# Side-chain substitutions in a nanobody against a phage gp6-like head-tail connector protein

The target is a phage gp6-like head-tail connector protein from Lactobacillales. Its site is largely helical, with an acidic stretch beside a patch of hydrophobic side chains.

Target sequence: MNVEVIVTDELLKKFKARMKIFHTAEDDDLKDILAASKRDVLSLVGSTAETDERTTELILNRSRYVYNDRLEFFHEHFQSIIFDLSLEYATDLDGDVDADQSTV

Starting nanobody: EVQLVESGGGVVQPGGSLRLSCAASGFTGPIKTMYWYRQAAGIERELIASIRDDGSAGYVDSVKGRFTISRDNSENTMYLQMNSLRAEDTGLYYCAARELEGGGYYRRYWGQGTLVTVSS

In silico complex, binder last:
């Protein structure tokens, strides 16, 4: 999937709070990390899962793993929730992205 | 092998200036962001400035207006111009860099540090 992802100020603020980052000196770098995480997570669970809170948590956790130089462990540690989300959003849609925005 | 080598540390009086350098070698892909961190005695290492491959820079409040980060992408070298130095600027200054690996993953590498002592 090659869709441009958007990192909102709200997502950045949430990530910084979780990481206890109180300065703005690396905000653009953090946005890049969050964007890369969003692209990877959406490619794994489906782009129609974008509004699911569990997807947001995966994005935040992947970004934490990147920030702490632990990315090689992310998929192993989160594979069960990634799989559950991908199944839930792999409904009857053809090929590109499966979604049922009303389901959990 | 990836290496980051800092230089330019030394002893300087308050109000003085120093210029730090960080030479990067062994990277196979482009270096996305380079960083300066500082570690004072008894304190955890803290970010003080960063600079991206496009030249955009960020600073923490304690150094804004006094420090200037820059980089030369053709030599994979980063600089920190430190002016109006204060005693609280004393510490080990570390260079770090993140590169893009295949697949868009960021990995951060660290230098060994160069000591800056600001003493009256």
């Amino acid at each position: 999937m090659n869709v441009e992802v958007i990192v909102t100020d709200e997502l950045l603020k949430k990530f910084k709070a979780r990481m206890k980052i109180f300065h703005t000196a690396e905000d653009d770098d953090l946005k890049d990390i969050l964007a890369a995480s969003k692209r990877d997570v959406l490619s794994l669970v489906g782009s129609t899962a974008e509004t699911d809170e569990r997807t947001t948590e995966l994005i935040l956790n992947r970004s934490r793993y990147v920030y702490n130089d632990r990315l090689e462990f992310f998929h192993e540690h989160f594979q069960s929730i990634i799989f559950d989300l991908s199944l839930e959003y792999a409904t009857d849609l053809d090929g590109d992205v499966d979604a049922d925005q009303s389901t959990v | 092998e990836v290496q980051l080598v800092e230089s330019g540390g030394g002893v300087v009086q308050p109000g003085g200036s120093l210029r730090l350098s960080c030479a990067a070698s062994g990277f196979t892909g482009p270096i996305k962001t380079m960083y300066w961190y500082r570690q004072a005695a008894g304190i955890e290492r803290e970010l003080i400035a960063s600079i991206r491959d496009d030249g955009s820079a960020g600073y923490v409040d304690s150094v804004k207006g006094r420090f200037t980060i820059s980089r030369d992408n053709s030599e994979n070298t980063m600089y920190l111009q430190m002016n109006s130095l204060r005693a609280e600027d004393t510490g080990l200054y570390y260079c770090a860099a993140r590169e893009l690996e295949g697949g868009g993953y960021y990995r951060r590498y660290w230098g060994q540090g160069t000591l800056v002592t600001v003493s009256s």

Numbering is sequential along each chain, and residues belong to the nanobody unless marked as the target's. Initially, CDR1 and CDR2 face target Asp28, Asp29 and Asp32, while CDR3 covers target Ile33, Val66, Tyr67, Asp69 and Leu71. All structures and outcomes are computed predictions of the interface, untested by experiment.

## 1. Arg52→Lys/Gly58→Leu/Tyr106→Asn

Arg52→Lys/Gly58→Leu/Tyr106→Asn scores far below the starting design, which remains the current lead. Originally, Arg52 forms a salt bridge with target Asp32, Gly58 grazes target Ala25, and Tyr106 rests against target Asp32, Ile33 and Val66. The candidate has no reliable pose, and no single substitution can be blamed.

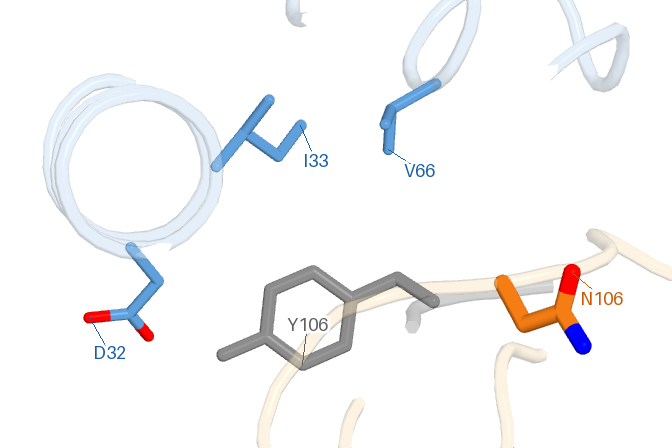
Tyr106→Asn, with the old side chain in gray, the new one in orange and target Asp32, Ile33 and Val66 in blue. In every panel, a dashed line is a polar contact in that particular model; the text counts only contacts that most of the models share.

## 2. Ser50→Lys/Arg108→Tyr

Predicted affinity decreases sharply with Ser50→Lys/Arg108→Tyr. In the current lead, Ser50 hydrogen-bonds to the backbone of target Ala25, and Arg108 engages target Asp69 and the backbone of target Tyr67. Lysine may be too long for position 50, but the new complex is too uncertain to tell.

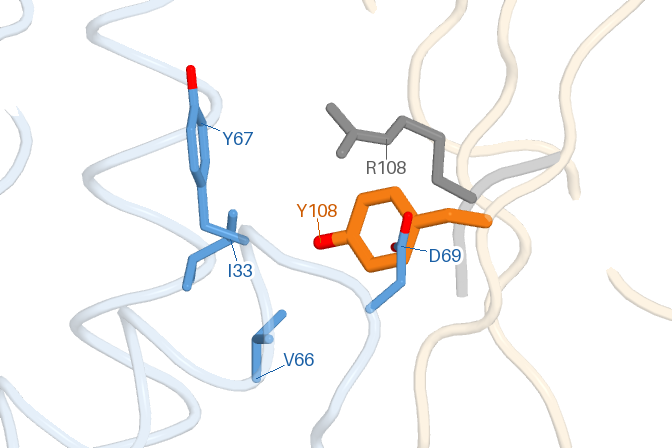
Arg108→Tyr, superposed on the earlier pose, with target Ile33, Val66, Tyr67 and Asp69.

## 3. Ser50→Leu/Tyr106→Glu/Arg108→Leu

By the score, Ser50→Leu/Tyr106→Glu/Arg108→Leu is greatly inferior. No dependable placement emerges. Leucine side chains cannot reproduce the hydrogen bonds of Ser50 and Arg108, and glutamate would bring negative charge near target Asp32, so several causes are plausible.

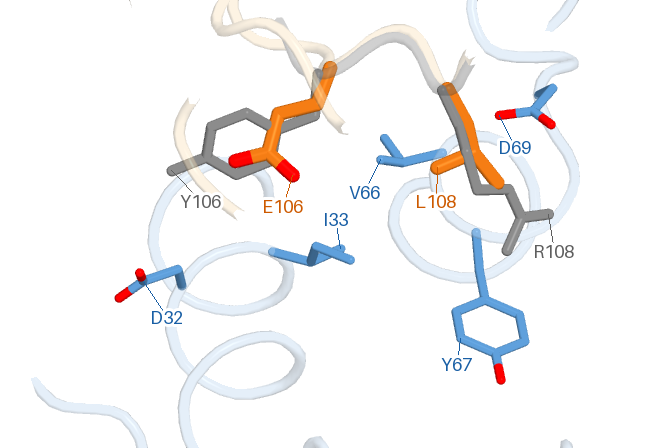
Tyr106→Glu/Arg108→Leu, superposed on the earlier pose, with target Asp32, Ile33, Val66, Tyr67 and Asp69.

## 4. Thr33→Ser

Thr33→Ser increases predicted affinity and gives the new current lead. In CDR1, threonine both hydrogen-bonds to target Asp29 and packs against it, whereas serine keeps only the bond. The hydroxyl appears to be the useful part, although the contacts do not explain why removing the methyl group helps.

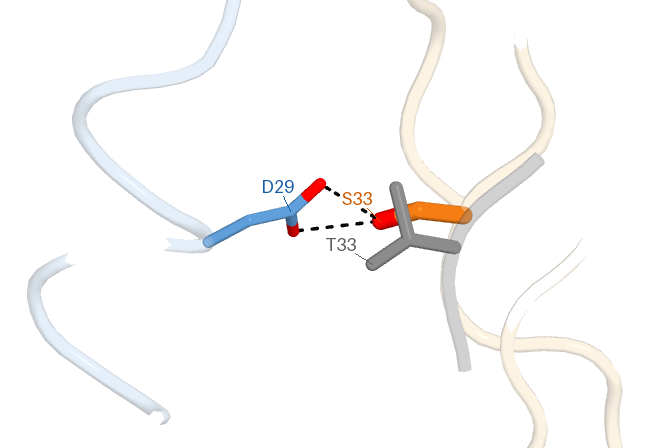
Thr33→Ser beside target Asp29.

## 5. Arg108→Leu

Arg108→Leu scores level with the current lead and is not kept. Leucine still lies against target Asp69, but loses the salt bridge to it and the hydrogen bonds to target Tyr67 and Asp69. Arg52 and Arg98 gain bonds to the target backbone at Asp28 and Val66, respectively, which may compensate.

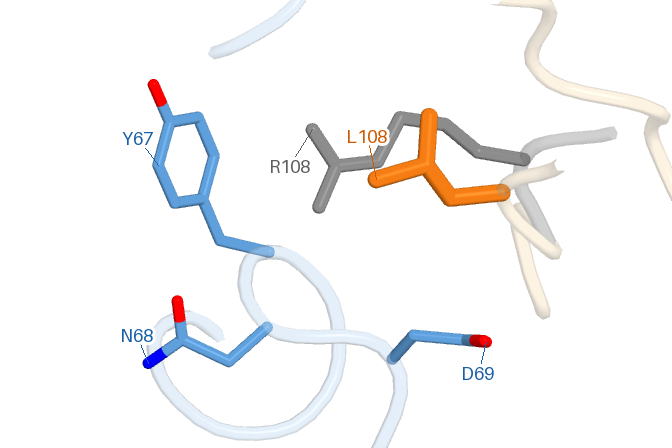
Arg108→Leu with target Tyr67, Asn68 and Asp69.

## 6. Arg52→Leu

With Arg52→Leu, predicted affinity decreases. This CDR2 arginine forms salt bridges with target Asp29 and Asp32, while leucine merely rests on target Asp28 and Asp29. New salt bridges from Lys32 to target Asp32 and from Arg98 to target Asp69 apparently cannot offset placing a nonpolar group among carboxylates.

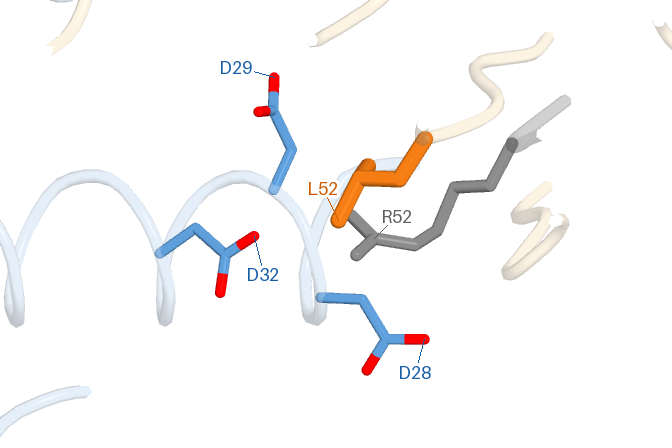
Arg52→Leu with target Asp28, Asp29 and Asp32.

## 7. Ser56→Lys

Ser56→Lys scores above the current lead and replaces it. Serine at this CDR2 position makes no persistent contact, but lysine reaches target Asp28 and forms a salt bridge. Its length and positive charge probably extend the interface along the acidic stretch.

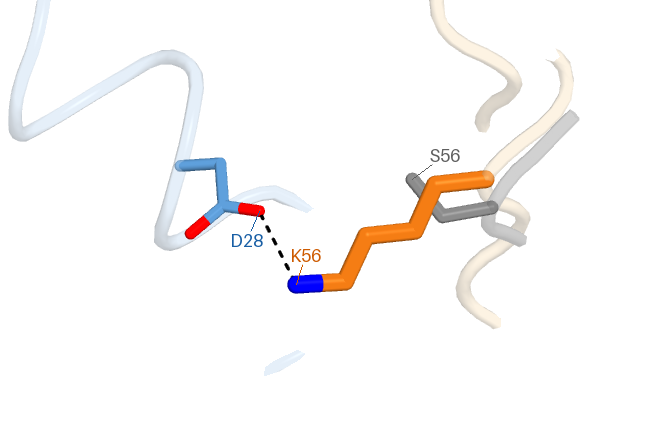
Ser56→Lys beside target Asp28.

## 8. Ser50→Pro/Arg52→Tyr

The Ser50→Pro/Arg52→Tyr candidate scores far below the current lead. Proline touches target Ala25 without serine's hydrogen bond. Tyrosine lies against target Asp28 and Asp29 and bonds to the latter's backbone, but arginine's salt bridges disappear, as does the bond from Ser33 to target Asp29. Together these polar losses likely outweigh the added packing.

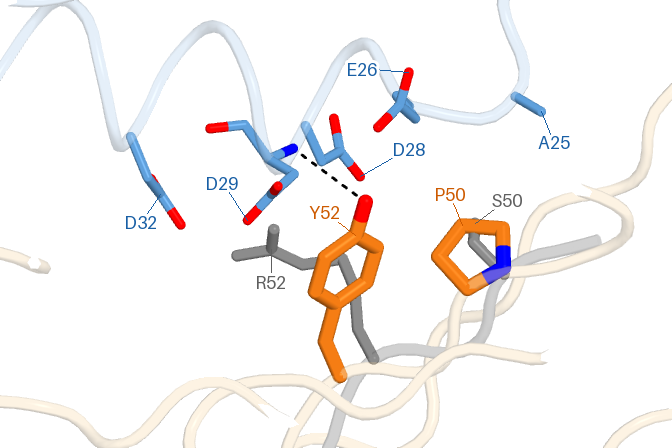
Ser50→Pro/Arg52→Tyr with target Ala25, Glu26, Asp28, Asp29 and Asp32.

## 9. Tyr106→Asp

Tyr106→Asp is inferior by the score. The CDR3 ring covers target Asp32 and Ile33, whereas aspartate makes no lasting contact, although the Arg108 backbone gains a bond to target Asp69. A short, negative side chain seems poorly suited to a surface that is partly hydrophobic and partly acidic.

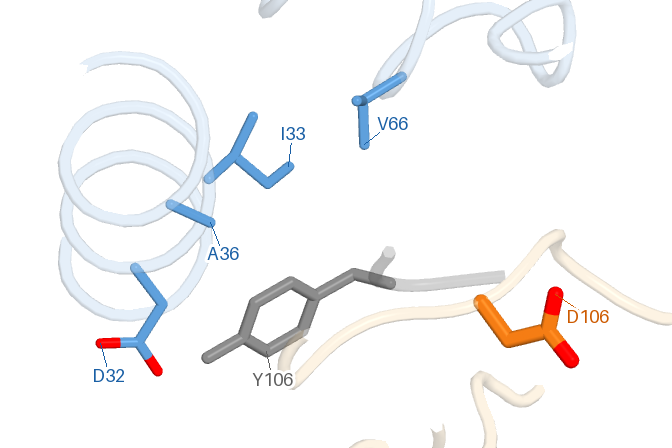
Tyr106→Asp with target Asp32, Ile33, Ala36 and Val66.

## 10. Tyr105→Leu

Predicted affinity is essentially unchanged by Tyr105→Leu, so tyrosine stays. Tyrosine contacts target Leu71, but leucine settles against target Asp29 and Asp32 instead. Tyr106 loses its packing on target Asp32, and Lys56 gains packing on target Asp28. The rearrangement seems to exchange contacts of similar value.

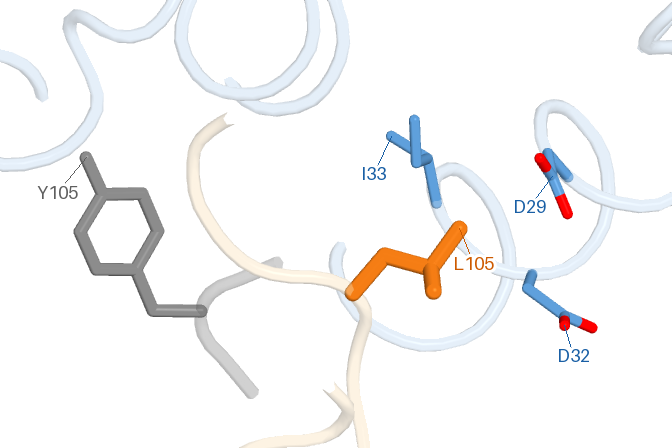
Tyr105→Leu, with the old binder superposed on the new pose, beside target Asp29, Asp32 and Ile33.

## 11. Arg108→Asn

A large decrease in predicted affinity follows Arg108→Asn. Asparagine touches and hydrogen-bonds to target Asp69, but the salt bridge is gone, and both position 108 and Arg98 lose their bonds to the backbone of target Tyr67. Since leucine is tolerated in candidate 5, lost charge alone is an unlikely explanation, and the disturbance to Arg98 may matter more.

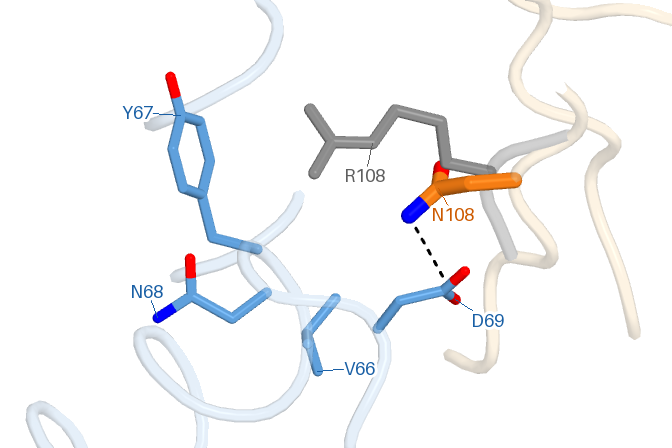
Arg108→Asn with target Val66, Tyr67, Asn68 and Asp69.

## 12. Lys32→Tyr/Glu99→Gln

Lys32→Tyr/Glu99→Gln is superior by the score and becomes the current lead. Lys32 only brushes target Asp32, whereas tyrosine packs against and hydrogen-bonds to target Asp29 and Asp32. Tyr105 gains bonds to target Glu72 and the backbone of target Asp69, while Tyr35 loses packing on target Asp29. Position 99 has no stable contact in either form, but removing its negative charge could suit an acidic target, so either substitution may contribute.

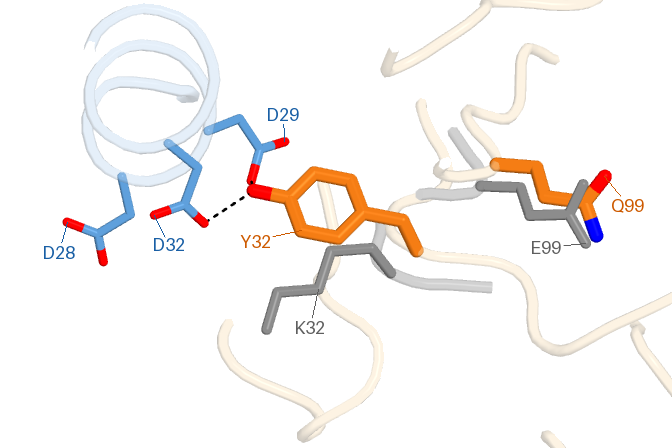
Lys32→Tyr/Glu99→Gln with target Asp28, Asp29 and Asp32.

## 13. Tyr32→His

Tyr32→His scores about the same as the current lead, which is retained. Of tyrosine's contacts, histidine keeps only the hydrogen bond to target Asp32, and Arg98 and Tyr105 also lose polar contacts. Gains elsewhere may balance this: Tyr35 meets target Asp29, Tyr106 meets target Ala36, and the Gly104 backbone bonds to target Arg62.

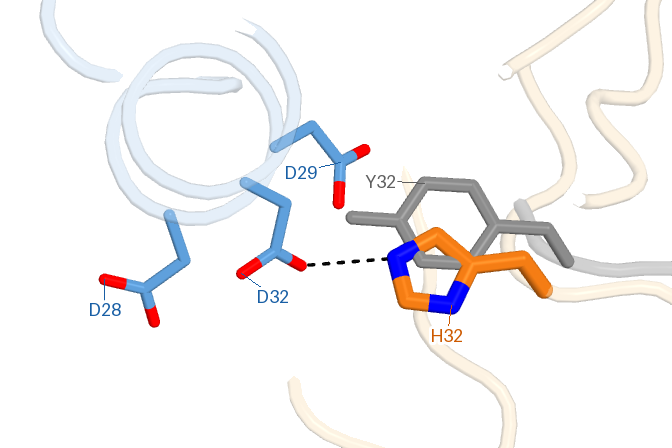
Tyr32→His with target Asp28, Asp29 and Asp32.

## 14. Tyr105→Ile

Predicted affinity decreases steeply with Tyr105→Ile. In the current lead, the ring lies on target Val66 and Leu71, and the residue hydrogen-bonds to target Glu72 and the target backbone at Asp69 and Leu71. Isoleucine scarcely reaches target Leu71. The contrast with leucine in candidate 10 may reflect tyrosine's now larger role, or isoleucine's failure to find alternative contacts.

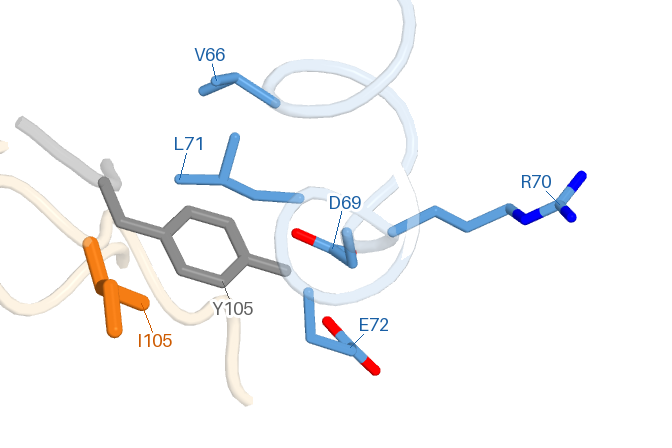
Tyr105→Ile with target Val66, Asp69, Arg70, Leu71 and Glu72.

## 15. Tyr32→Asn/Leu100→Trp/Tyr106→Leu

Tyr32→Asn/Leu100→Trp/Tyr106→Leu scores above the current lead, and all three substitutions are carried forward. Asn32 retains a hydrogen bond to target Asp29, and Leu106 stays against target Ile33. Both release target Asp32, which Trp100 now covers along with target Ala36, where Leu100 has no regular contact.

The Gly104 backbone gains a bond to target Arg62, as does framework Trp110 to target Asp69. Arg98 loses its salt bridge to target Asp69, and Tyr105 its bonds to target Asp69 and Glu72. The broad indole may take over packing from the two tyrosines, but its effect is not isolated.

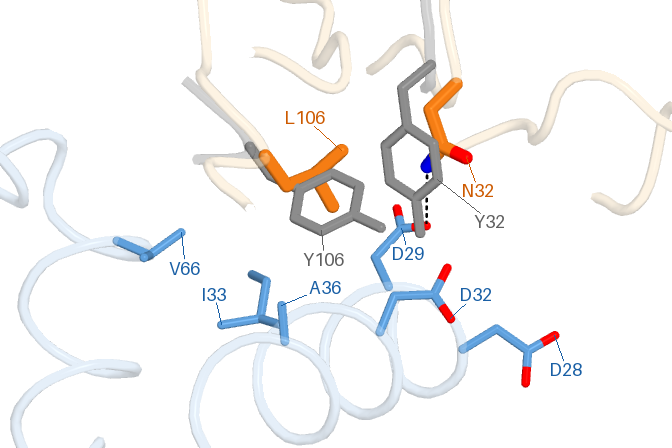
Tyr32→Asn/Tyr106→Leu with target Asp28, Asp29, Asp32, Ile33, Ala36 and Val66.

## 16. Ser50→Phe/Tyr105→Ile

Ser50→Phe/Tyr105→Ile is far inferior by the score. The candidate cannot be placed with confidence. Phenylalanine adds bulk and removes the hydroxyl that bonds to target Ala25, while isoleucine replaces the ring on target Val66 and Leu71. The latter change is costly alone in candidate 14, so phenylalanine's share is unknown.

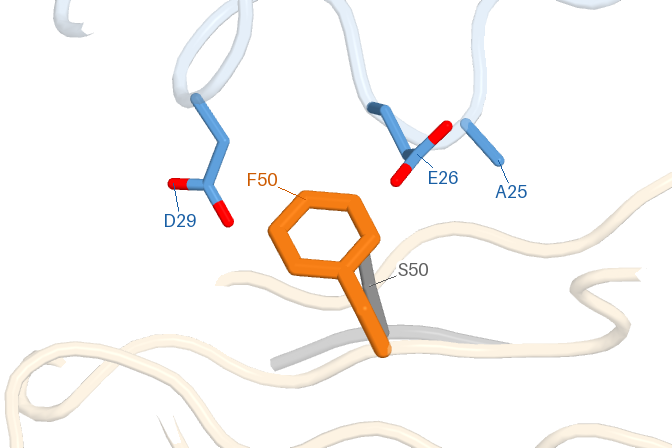
Ser50→Phe with target Ala25, Glu26 and Asp29.

## 17. Arg98→Met/Gly104→Tyr/Leu106→Ile

Arg98→Met/Gly104→Tyr/Leu106→Ile greatly decreases predicted affinity. Its pose is unresolved, so explanations are tentative. Methionine cannot replace arginine's bond to the backbone of target Tyr67, tyrosine may distort the loop where Gly104 bonds to target Arg62, and isoleucine may fit differently against target Ile33.

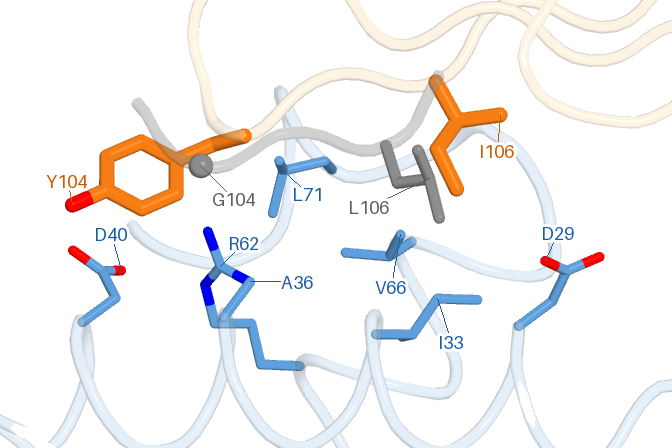
Gly104→Tyr/Leu106→Ile with target Asp29, Ile33, Ala36, Asp40, Arg62, Val66 and Leu71.

## 18. Tyr105→Asp/Leu106→Phe

The Tyr105→Asp/Leu106→Phe candidate scores far below the current lead. Phenylalanine extends packing from target Ile33 to target Asp32, Ala36 and Val66, and Arg98 regains its salt bridge to target Asp69. However, Asp105 loses target Val66 and sets a charge against target Leu71. Contacts from Asn32, Trp100 and Gly103 to target Asp29, Ala36 and Arg62, respectively, also vanish. A carboxylate on a hydrophobic surface and competition between Phe106 and Trp100 are both possible causes.

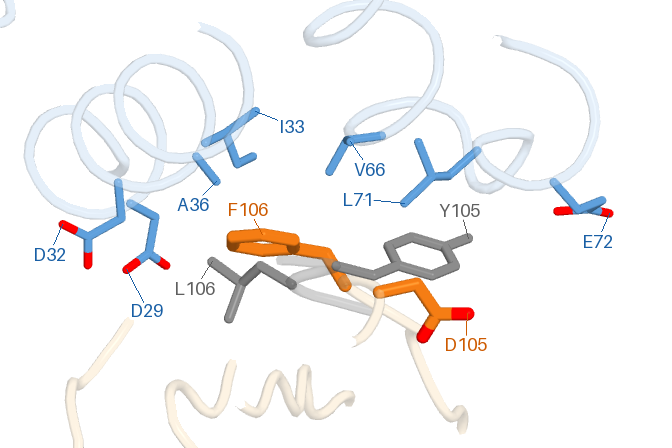
Tyr105→Asp/Leu106→Phe with target Asp29, Asp32, Ile33, Ala36, Val66, Leu71 and Glu72.

## Resulting design and site preferences

Candidate 15 is the best design overall, scoring far above the start with a confidently predicted interface. It carries Lys32→Asn/Thr33→Ser/Ser56→Lys/Glu99→Gln/Leu100→Trp/Tyr106→Leu.

Final sequence: EVQLVESGGGVVQPGGSLRLSCAASGFTGPINSMYWYRQAAGIERELIASIRDDGKAGYVDSVKGRFTISRDNSENTMYLQMNSLRAEDTGLYYCAARQWEGGGYLRRYWGQGTLVTVSS

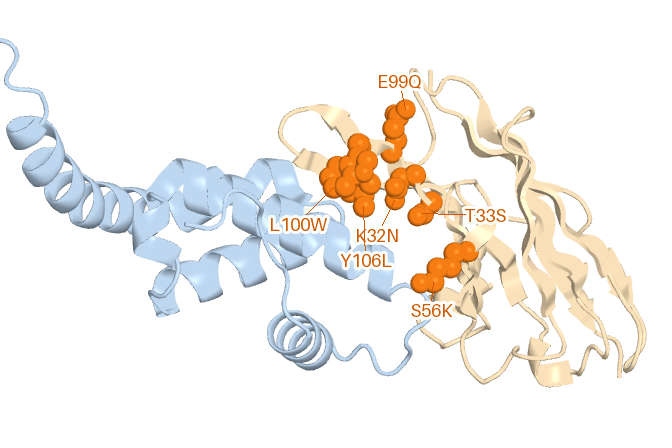
The final complex, with the target in pale blue, the binder in pale orange and side chains that differ from the start as orange spheres.

Against target Asp28, Asp29 and Asp32, the predictions favor long, positive side chains at binder positions 52 and 56, with hydrogen-bond donors at 32, 33 and 35. In CDR3 they favor hydrophobic cover: Trp100 over target Asp32 and Ala36 combined with Leu106 on target Ile33, and Tyr105 on target Val66 and Leu71. Arg98 and Arg108 hold the backbone of target Tyr67, and Gly103 and Gly104 offer their backbones to target Arg62. Framework Leu47 and Val60 rest on target Glu26 and His23.

The predictions disfavor acidic residues on the hydrophobic patch, most clearly at position 106, along with loss of charge at 52, isoleucine at 105 and asparagine at 108, where leucine is tolerated. They also favor keeping the small, polar Ser50 against target Ala25, although its replacements are tested only alongside other substitutions.